Researcher: The target is a DUF3316 domain-containing protein from Vibrio, possibly just one domain of it: MKRIITLAATLAFTSASFASSSWVQIDREADLNVGVFTTQEQAQSAAEEFASSLNTMSNQELKAALPTNQHHFVRNVRLGDSNVLIEQIESGKYQASLHQDYAFTAFERD

The starting binder is an antibody Fv: VH: QVQLVQSGAEVKKPGASVKVSCKAFGYNFTTKLMHWVRQAPGQGLEWVGWILVLIGTTKYAQKFQGRVTMTRDTSISTAYMELSRLRSDDTAVYYCARTVDDDDRYGFDVWGQGTMVTVSS VL: DIQMTQSPSSVSASVGDRVTIACRASQDIFNYLNWYQQRPGKAPQLLIYAANKLYSGVPSRFSGSGSGTDFTLTINSLQPEDFATYYCQQDLDTPFTFGGGTKLEIK

A model of the two together, with the target as the first chain:
């Protein structure tokens, strides 16, 4: 009962009182362009290095590196799983991309 | 000890391009965002864009999109800004500036000395 | 884009005066507001970040206040080296826009 009182008060009219302000978690995924390479091995290696670089980034850098689409107040960016994507465009041309899962906290208004 | 040193003044004709350099000293160049800000004579400050030095990702203010290119060379700790199709209203001092050491902020704690770019016929 | 409006555009003051400079954002920017000082012929220097936090090495006579849309830079007991132009800047969202500046001149 006592834990529910806090939730009920928040649910009841927090948005009505403060014009709908809250922090929410947003889950996202993106395909990040790494580049075009002449061999599949070069493309794979470059994508793996790109992924390693993301893992060394501060939150400020991650906010710059990752799309946050229509969210203005972004905090606490966290990396999830990543997958290397290699596509042969033509003979001797391999497109490397990184499919990156991530999450962040955003301040929602309206 | 931490400083950013920019290339010298440039005089250009309309339609030309300019490339300004910004060399970093006294910190690990790849651990900070680098911003470019300009100031027309007697005017205020205008953000041009940033480059994420580690991986080269950029973002530009919409008015410069398609005319500005920001790059870096991590082997010599140097950032570059190139502005093409110059016109007289591009006459300004161009500054490089790095982001503060705060995970949630984009304040500019260290600035280069500025590079005057003059565009005149 | 978030627009930043500063007032006044200029102010004349004497050494020892208390000076207040206002900055208004076109929308709620919480405390994502920075203040810079620019002396003639020099690059800007960071004074205040996060609306009210003094940057390292900045004298305590400088202070910032406000949140949301209305912000103030205050200089207590003005010194000769404080005659410069002051800019506010929001760092909530790109483009990181600046106020038009406030020129502080010696009376």
């Amino acid at each position: 009962m006592k834990r529910i009182i806090t939730l009920a008060a928040t649910l009841a009219f927090t948005s009505a009182s403060f014009a709908s302000s809250s922090w929410v978690q947003i889950d996202r995924e993106a395909d990040l362009n790494v580049g075009v390479f002449t061999t599949q091995e070069q493309a794979q290696s470059a994508a793996e290095e790109f992924a390693s670089s993301l893992n060394t980034m501060s939150n400020q850098e991650l906010k710059a590196a990752l799309p946050t689409n229509q969210h203005h107040f972004v905090r606490n960016v966290r990396l999830g799983d990543s997958n290397v994507l290699i596509e042969q465009i033509e003979s001797g041309k391999y497109q490397a991309s990184l499919h990156q899962d991530y999450a962040f906290t955003a301040f929602e208004r309206d | 000890q931490v400083q950013l040193v920019q290339s010298g003044a440039e005089v250009k004709k309309p339609g030309a391009s300019v490339k300004v350099s910004c060399k970093a000293f006294g910190y690990n160049f790849t651990t900070k965002l680098m911003h470019w800000v300009r100031q027309a004579p007697g005017q205020g400050l205008e953000w041009v864009g940033w480059i994420l030095v580690l991986i080269g990702t950029t973002k530009y203010a919409q008015k410069f999109q398609g005319r500005v290119t920001m790059t870096r060379d991590t082997s010599i700790s140097t950032a570059y800004m190139e502005l093409s199709r110059l016109r007289s209203d591009d006459t300004a001092v161009y500054y490089c500036a790095r982001t503060v050491d705060d995970d949630d902020r984009y304040g500019f704690d260290v600035w280069g000395q500025g590079t005057m770019v003059t565009v005149s016929s | 884009d978030i627009q930043m409006t500063q007032s006044p555009s200029s102010v004349s003051a004497s050494v020892g005066d208390r000076v207040t400079i206002a900055c208004r954002a076109s929308q709620d920017i919480f405390n994502y507001l920075n203040w810079y000082q620019q002396r003639p012929g020099k690059a800007p220097q960071l004074l205040i970040y996060a609306a009210n936090k003094l940057y390292s090495g900045v004298p305590s006579r400088f202070s910032g206040s406000g949140s949301g849309t209305d912000f103030t830079l205050t200089i207590n007991s003005l010194q000769p080296e404080d005659f410069a132009t002051y800019y506010c800047q929001q760092d909530l969202d790109t483009p990181f826009t600046f106020g038009g500046g406030t020129k502080l001149e010696i009376k």

Where do they meet?

Modeller: Structures and outcomes here are computed rather than measured, with each effect inferred by comparing predicted interfaces. Numbering is sequential along each chain, not an antibody scheme.

The heavy chain covers a largely helical stretch of the target. Heavy-chain Leu33, Trp50, Leu52, Leu54 and Ile55 form a nonpolar surface against target Phe50, Ser53, Met57, Gln60, Glu61, Ala64 and Ala65, while CDR-H3 reaches target Asn59, Gln60 and Lys63. The light chain meets target His72, Phe73 and Phe107. Each design is made from, and compared with, the best so far, called the reference.

Researcher: What does heavy-chain D104S + light-chain F30H + D93P do?

Modeller: It is predicted to bind worse, so the start remains the reference. There, heavy-chain Asp104 forms a salt bridge with target Lys63, light-chain Phe30 rests against target Phe73 and Phe107, and light-chain Asp93 hydrogen-bonds to target His72. The changes could disturb any of these, but the design cannot be placed reliably, so the cause stays open.

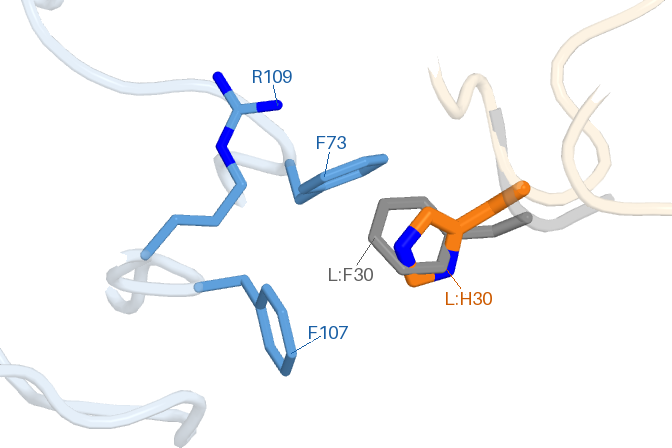
Light-chain F30H is shown with the old side chain in gray, the new one in orange, and target Phe73, Phe107 and Arg109 in blue. Here and below, any dashes link polar atoms that lie close in one sampled model; the text counts only contacts that most of the models share.

Researcher: What about heavy-chain Y106G, in CDR-H3?

Modeller: This design is predicted to bind far more tightly and becomes the reference. The tyrosine lies against target Gln60 and Lys63 and hydrogen-bonds to the Gln60 backbone, whereas glycine only grazes Gln60. The binder shifts: heavy-chain Lys32 gains a salt bridge with target Glu61, and heavy-chain Thr31 meets target Ser53, although some contacts with target Met57 and Gln60 go. The bulky ring probably holds the antibody away from a better fit, despite its own contacts.

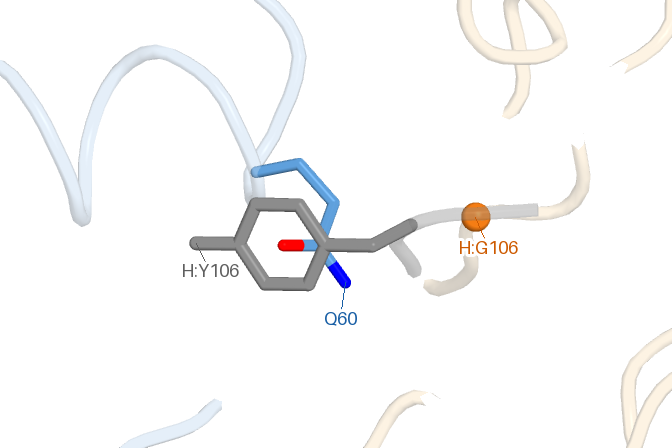
Heavy-chain Y106G is shown beside target Gln60, with the old binder laid onto the new pose.

Researcher: And heavy-chain L33Q + L52D?

Modeller: That is expected to be a much weaker binder, and the reference stands. Leu33, in CDR-H1, sits against target Gln60 and Glu61, and Leu52, in CDR-H2, against target Glu61, Ala64 and Ala65. No dependable arrangement emerges for the design. Polar replacements plausibly spoil this close packing, and aspartate would bring a negative charge near Glu61.

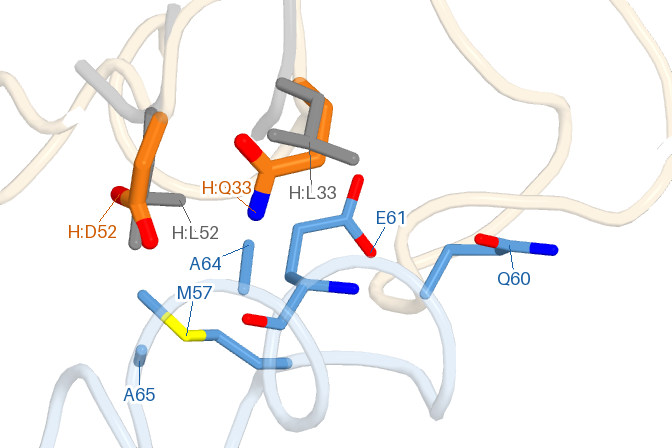
Heavy-chain L33Q + L52D is overlaid on the earlier pose, with target Met57, Gln60, Glu61, Ala64 and Ala65.

Researcher: How does heavy-chain L52W fare?

Modeller: It is predicted to destabilize the complex greatly, so leucine stays. Tryptophan is also hydrophobic, yet the antibody's position becomes uncertain. I infer that the space beside target Glu61, Ala64 and Ala65 suits leucine's shape and cannot take a large, rigid ring.

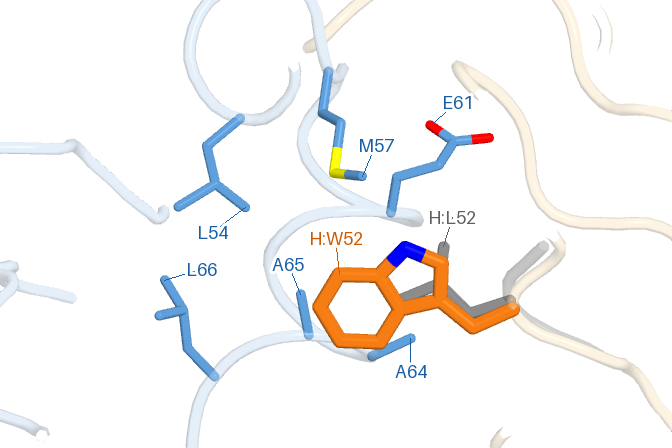
Heavy-chain L52W is superimposed on the earlier pose near target Met57, Glu61, Ala64, Ala65 and Leu66.

Researcher: What happens with heavy-chain L33D + W50L + light-chain D93T?

Modeller: It is predicted to bind far worse, and nothing is kept. In the reference, heavy-chain Trp50 covers target Ala64 and light-chain Asp93 touches target Phe73. The design has no trustworthy placement. Aspartate at heavy-chain 33 might repel target Glu61, and the smaller leucine might leave Ala64 uncovered, but the effects cannot be separated.

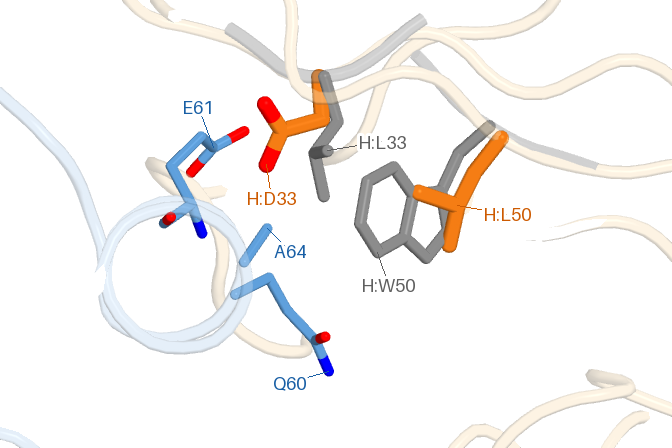
Heavy-chain L33D + W50L is laid onto the earlier pose beside target Gln60, Glu61 and Ala64.

Researcher: What about heavy-chain T31Y + L54K?

Modeller: The pair is predicted to bind much more weakly and is dropped. Heavy-chain Leu54 nestles among target Phe50, Ser53 and Met57. Lysine keeps the Met57 contact, hydrogen-bonds to the backbone of target Thr56 and forms a salt bridge with target Glu61, while heavy-chain Lys32 loses its own bridge to that glutamate. Tyrosine gives up threonine's contact with Ser53 and only brushes Glu61. The design seems to swap one salt bridge for another while sacrificing packing.

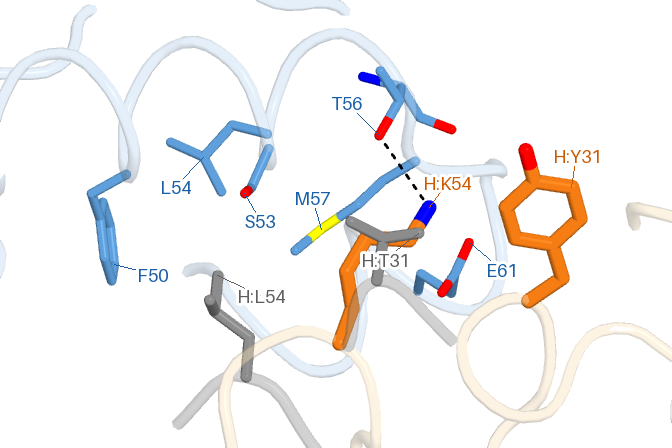
Heavy-chain T31Y + L54K appears with target Phe50, Ser53, Thr56, Met57 and Glu61.

Researcher: And heavy-chain T31I + V53I?

Modeller: This is predicted to bind better, and both changes join Y106G in the reference. Heavy-chain Ile31 keeps threonine's contact with target Ser53 and extends to target Thr56, though light-chain Asp93 slips off target Phe73. Heavy-chain position 53 has no lasting target contact with either side chain. The gain could come from wider packing at 31, an indirect effect on CDR-H2 at 53, or both.

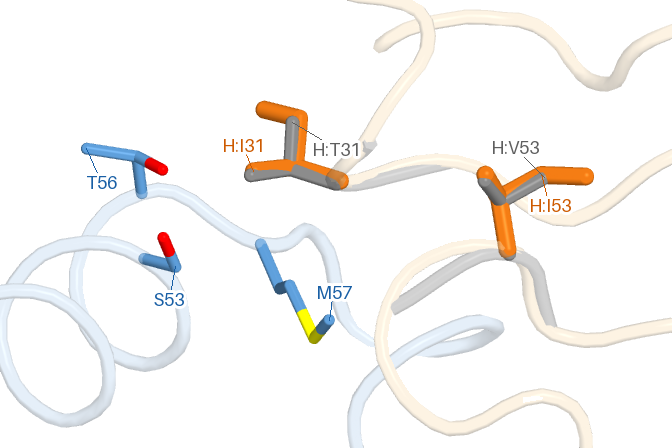
Heavy-chain T31I + V53I is shown with target Ser53, Thr56 and Met57.

Researcher: What does heavy-chain I31V + light-chain L92Q do?

Modeller: Predicted binding is about the same, so the reference is unchanged. Valine still meets target Ser53 but falls short of Thr56. In CDR-L3, glutamine rests on target Phe73 as leucine does, without the backbone hydrogen bond to target Lys63. Heavy-chain Asp103 gains a hydrogen bond to the backbone of target Asn59. These differences are apparently minor or cancel out.

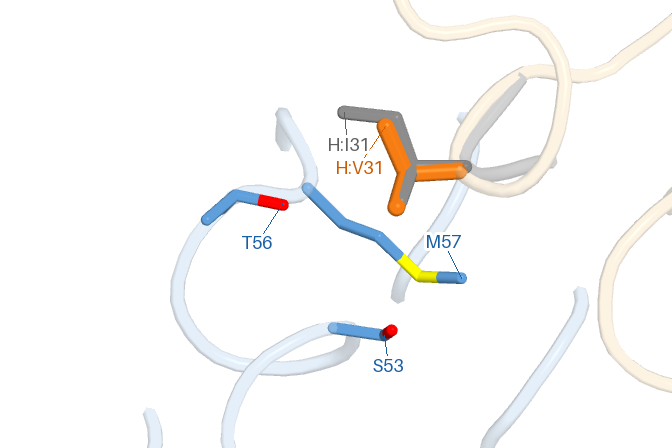
Heavy-chain I31V is drawn beside target Ser53, Thr56 and Met57.

Researcher: How about heavy-chain I55N?

Modeller: It is expected to bind about equally well, and isoleucine stays. Asparagine loses isoleucine's contacts with target Phe50 and Ala65, while heavy-chain Ile31 picks up target Met57 and light-chain Asp93 returns to target Phe73. Either this CDR-H2 position contributes little, or adjustments elsewhere compensate.

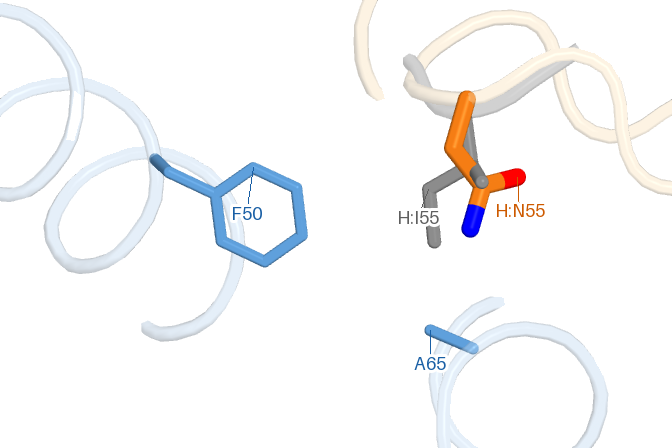
Heavy-chain I55N is shown with target Phe50 and Ala65.

Researcher: And heavy-chain I31T + D102G?

Modeller: The complex is predicted to be about as stable, and neither change is carried forward. Threonine keeps target Ser53 and loses Thr56, while glycine removes aspartate's faint contact with target Ser58. Since position 31 reverts without evident cost, the earlier gain cannot safely be credited to heavy-chain Ile31. V53I may matter, or D102G may mask a loss.

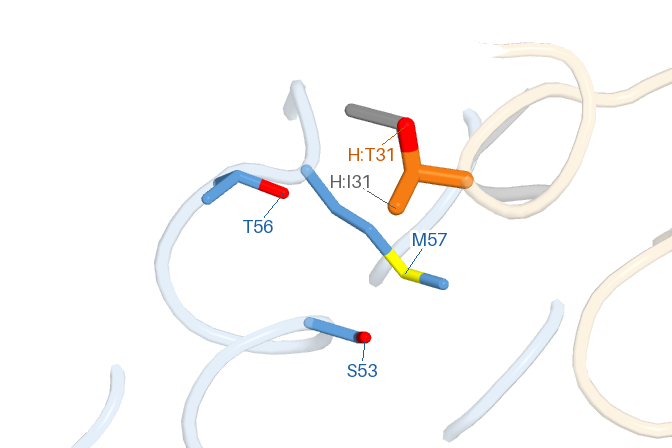
Heavy-chain I31T appears next to target Ser53, Thr56 and Met57.

Researcher: What happens with heavy-chain I31R + light-chain D91T?

Modeller: This design is predicted to bind far worse and is set aside. The contacts do not explain it well. Arginine retains the packing against target Ser53 and Thr56 and adds hydrogen bonds to them, and light-chain position 91 only skims target Gln60 before and after. Light-chain Leu92 loses its backbone bond to target Lys63, but that also happens in neutral designs. Both changes make the binder more positive, which might contribute.

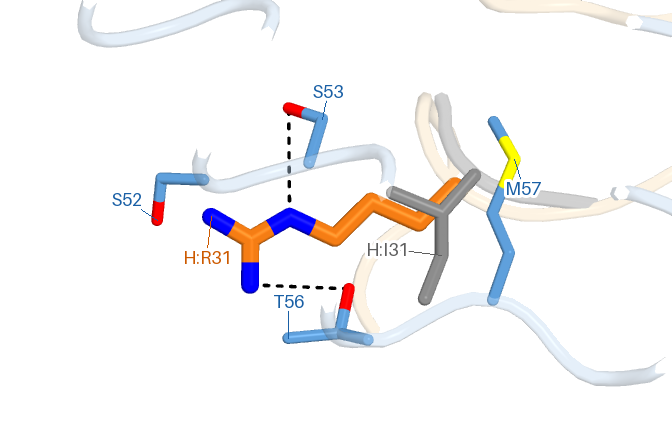
Heavy-chain I31R is shown among target Ser52, Ser53, Thr56 and Met57.

Researcher: What about heavy-chain L33K + R105E + light-chain F30Y?

Modeller: A much weaker binder is expected, so the reference holds. The charges look complementary: heavy-chain Leu33 lies against target Glu61, and heavy-chain Arg105 is near the like-charged target Arg75. Light-chain Phe30, now against target Trp23 and Phe107, gains only a hydroxyl. Yet the design finds no reliable position. Every design replacing Leu33 fares badly, suggesting that its packing matters, though it never changes alone.

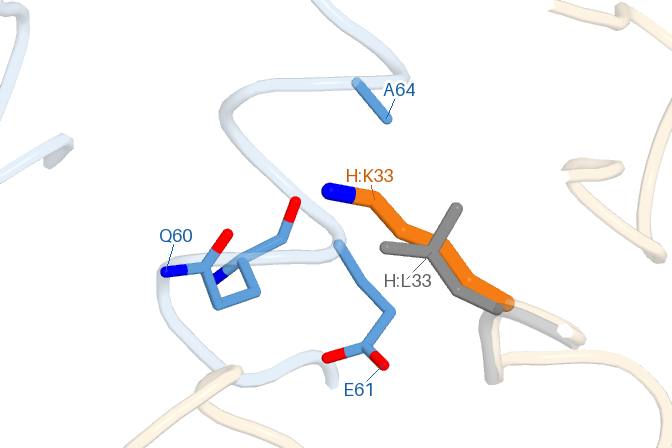
Heavy-chain L33K is overlaid on the earlier pose with target Gln60, Glu61 and Ala64.

Researcher: And heavy-chain W50M + L52F + light-chain L92T?

Modeller: Together they are predicted to destabilize the complex severely, and none is kept. In the reference, heavy-chain Trp50 and Leu52 both lean on target Ala64, and light-chain Leu92 on target Phe73. The new contacts are too uncertain to read. As with L52W, an aromatic ring may fit poorly at heavy-chain 52, though the other changes could share the blame.

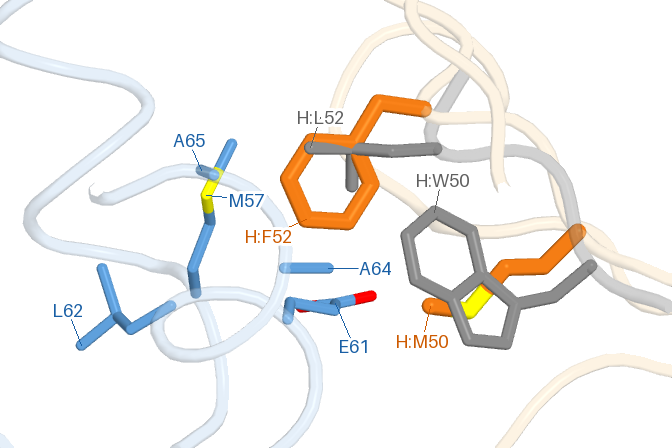
Heavy-chain W50M + L52F is drawn with target Met57, Glu61, Leu62, Ala64 and Ala65.

Researcher: How does heavy-chain I31N + light-chain Y32E + D93H fare?

Modeller: It is predicted to bind far more weakly, leaving the reference in place. Asparagine keeps target Ser53 and replaces packing against Thr56 with a hydrogen bond. Light-chain Glu32 forms a salt bridge with target Arg75, which tyrosine scarcely reaches, and light-chain His93 meets target Phe73, where aspartate just grazes His72. These apparent gains do not account for the result. Possibly the new polar pairs fail to repay the cost of shedding water.

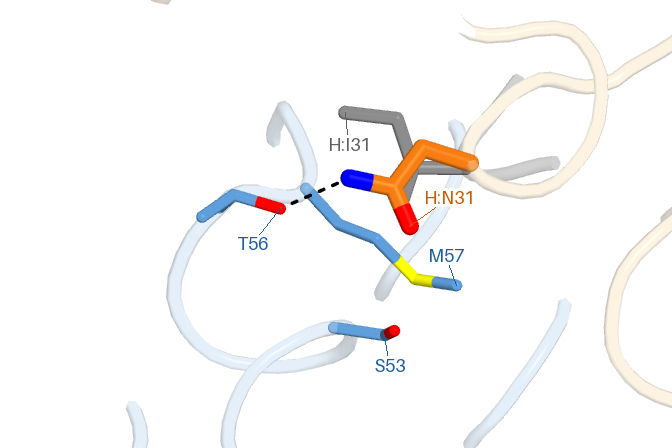
Heavy-chain I31N is shown beside target Ser53, Thr56 and Met57.

Researcher: What does heavy-chain T57K + T99I + D102Y do?

Modeller: It is predicted to stabilize the complex and becomes the reference. Heavy-chain Lys57 hydrogen-bonds to the backbone of target Ala64, which threonine hardly reaches. In CDR-H3, Ile99 gives up threonine's hydrogen bond to target Glu61 and lightly touches Gln60, while Tyr102 loses aspartate's slight contact with target Ser58. The unchanged heavy-chain Asp101 gains hydrogen bonds to Ser58 and the backbone of target Asn59, although contacts with target Ala65 and Lys63 are lost elsewhere. Lysine's reach and a resettled loop may both help, but no single change can take the credit.

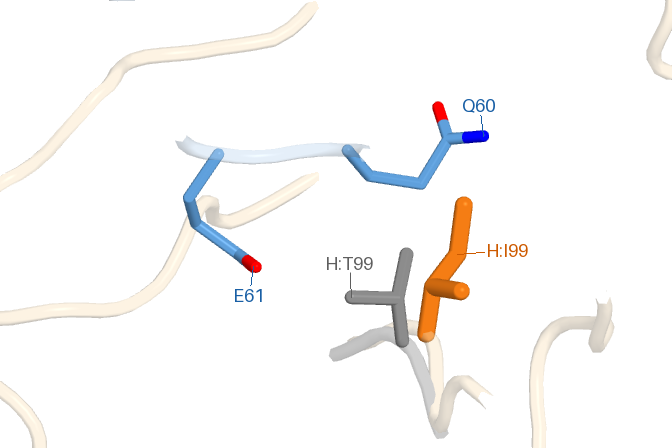
Heavy-chain T99I appears with target Gln60 and Glu61.

Researcher: And light-chain F30G?

Modeller: That is predicted to bind worse, so phenylalanine stays. Its ring, in CDR-L1, lies against target Trp23 and Phe107, both in strands, and glycine keeps neither contact. Heavy-chain Asp101 also loses its packing against target Gln60. As this change comes alone, it suggests that covering the aromatic patch is worthwhile.

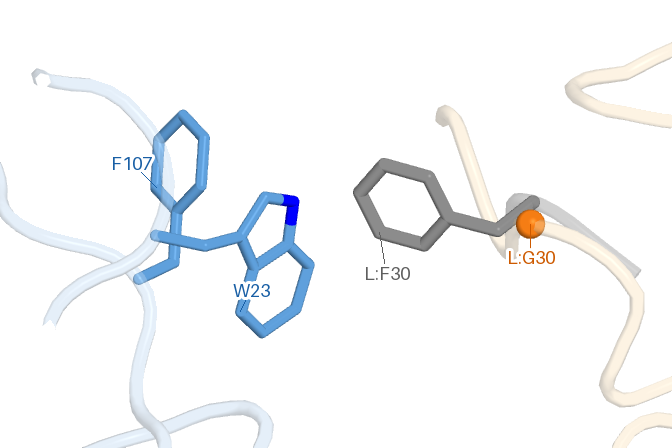
Light-chain F30G is shown with target Trp23 and Phe107.

Researcher: Which design is best overall?

Modeller: The one carrying heavy-chain T31I + V53I + T57K + T99I + D102Y + Y106G, with the light chain unchanged. It is predicted to bind far better than the start, and its interface is modelled with confidence. Its sequence is: VH: QVQLVQSGAEVKKPGASVKVSCKAFGYNFTIKLMHWVRQAPGQGLEWVGWILILIGKTKYAQKFQGRVTMTRDTSISTAYMELSRLRSDDTAVYYCARIVDYDDRGGFDVWGQGTMVTVSS VL: DIQMTQSPSSVSASVGDRVTIACRASQDIFNYLNWYQQRPGKAPQLLIYAANKLYSGVPSRFSGSGSGTDFTLTINSLQPEDFATYYCQQDLDTPFTFGGGTKLEIK

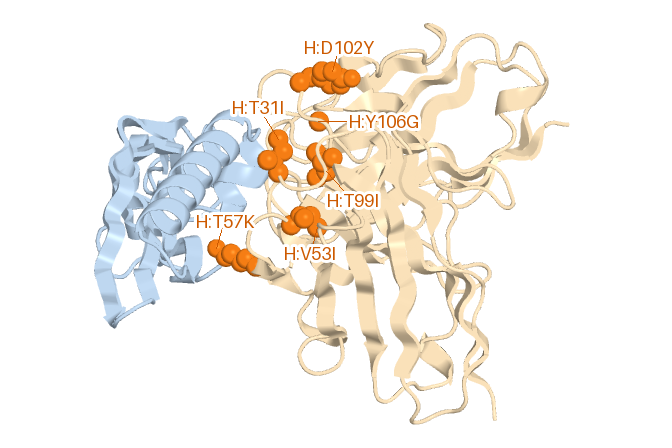
The whole final complex shows the target in pale blue and the binder in pale orange, with side chains that differ from the start as orange spheres.

Researcher: What does this target want from a binder?

Modeller: The predictions favor snug nonpolar packing along the target from Phe50 to Ala65, supplied by leucines at heavy-chain 33, 52 and 54 and tryptophan at 50. The evidence is most direct for Leu52. They also favor an aromatic ring at light-chain 30, against target Trp23 and Phe107.

Around that core, the favored design pairs heavy-chain Lys32 with target Glu61 and reaches the target backbone through heavy-chain Lys57, Asp101 and Asp104. Glycine at heavy-chain 106 gives the clearest predicted gain, probably by making room. Heavy-chain 31 tolerates isoleucine, valine or threonine, and 55 accepts asparagine.

The predictions argue against aromatic bulk at heavy-chain 52 or 106 and against removing the light-chain Phe30 ring. Less directly, they disfavor polar or charged replacements for the core leucines, and they give no reason to trust a new salt bridge or hydrogen bond unless the surrounding fit is also good.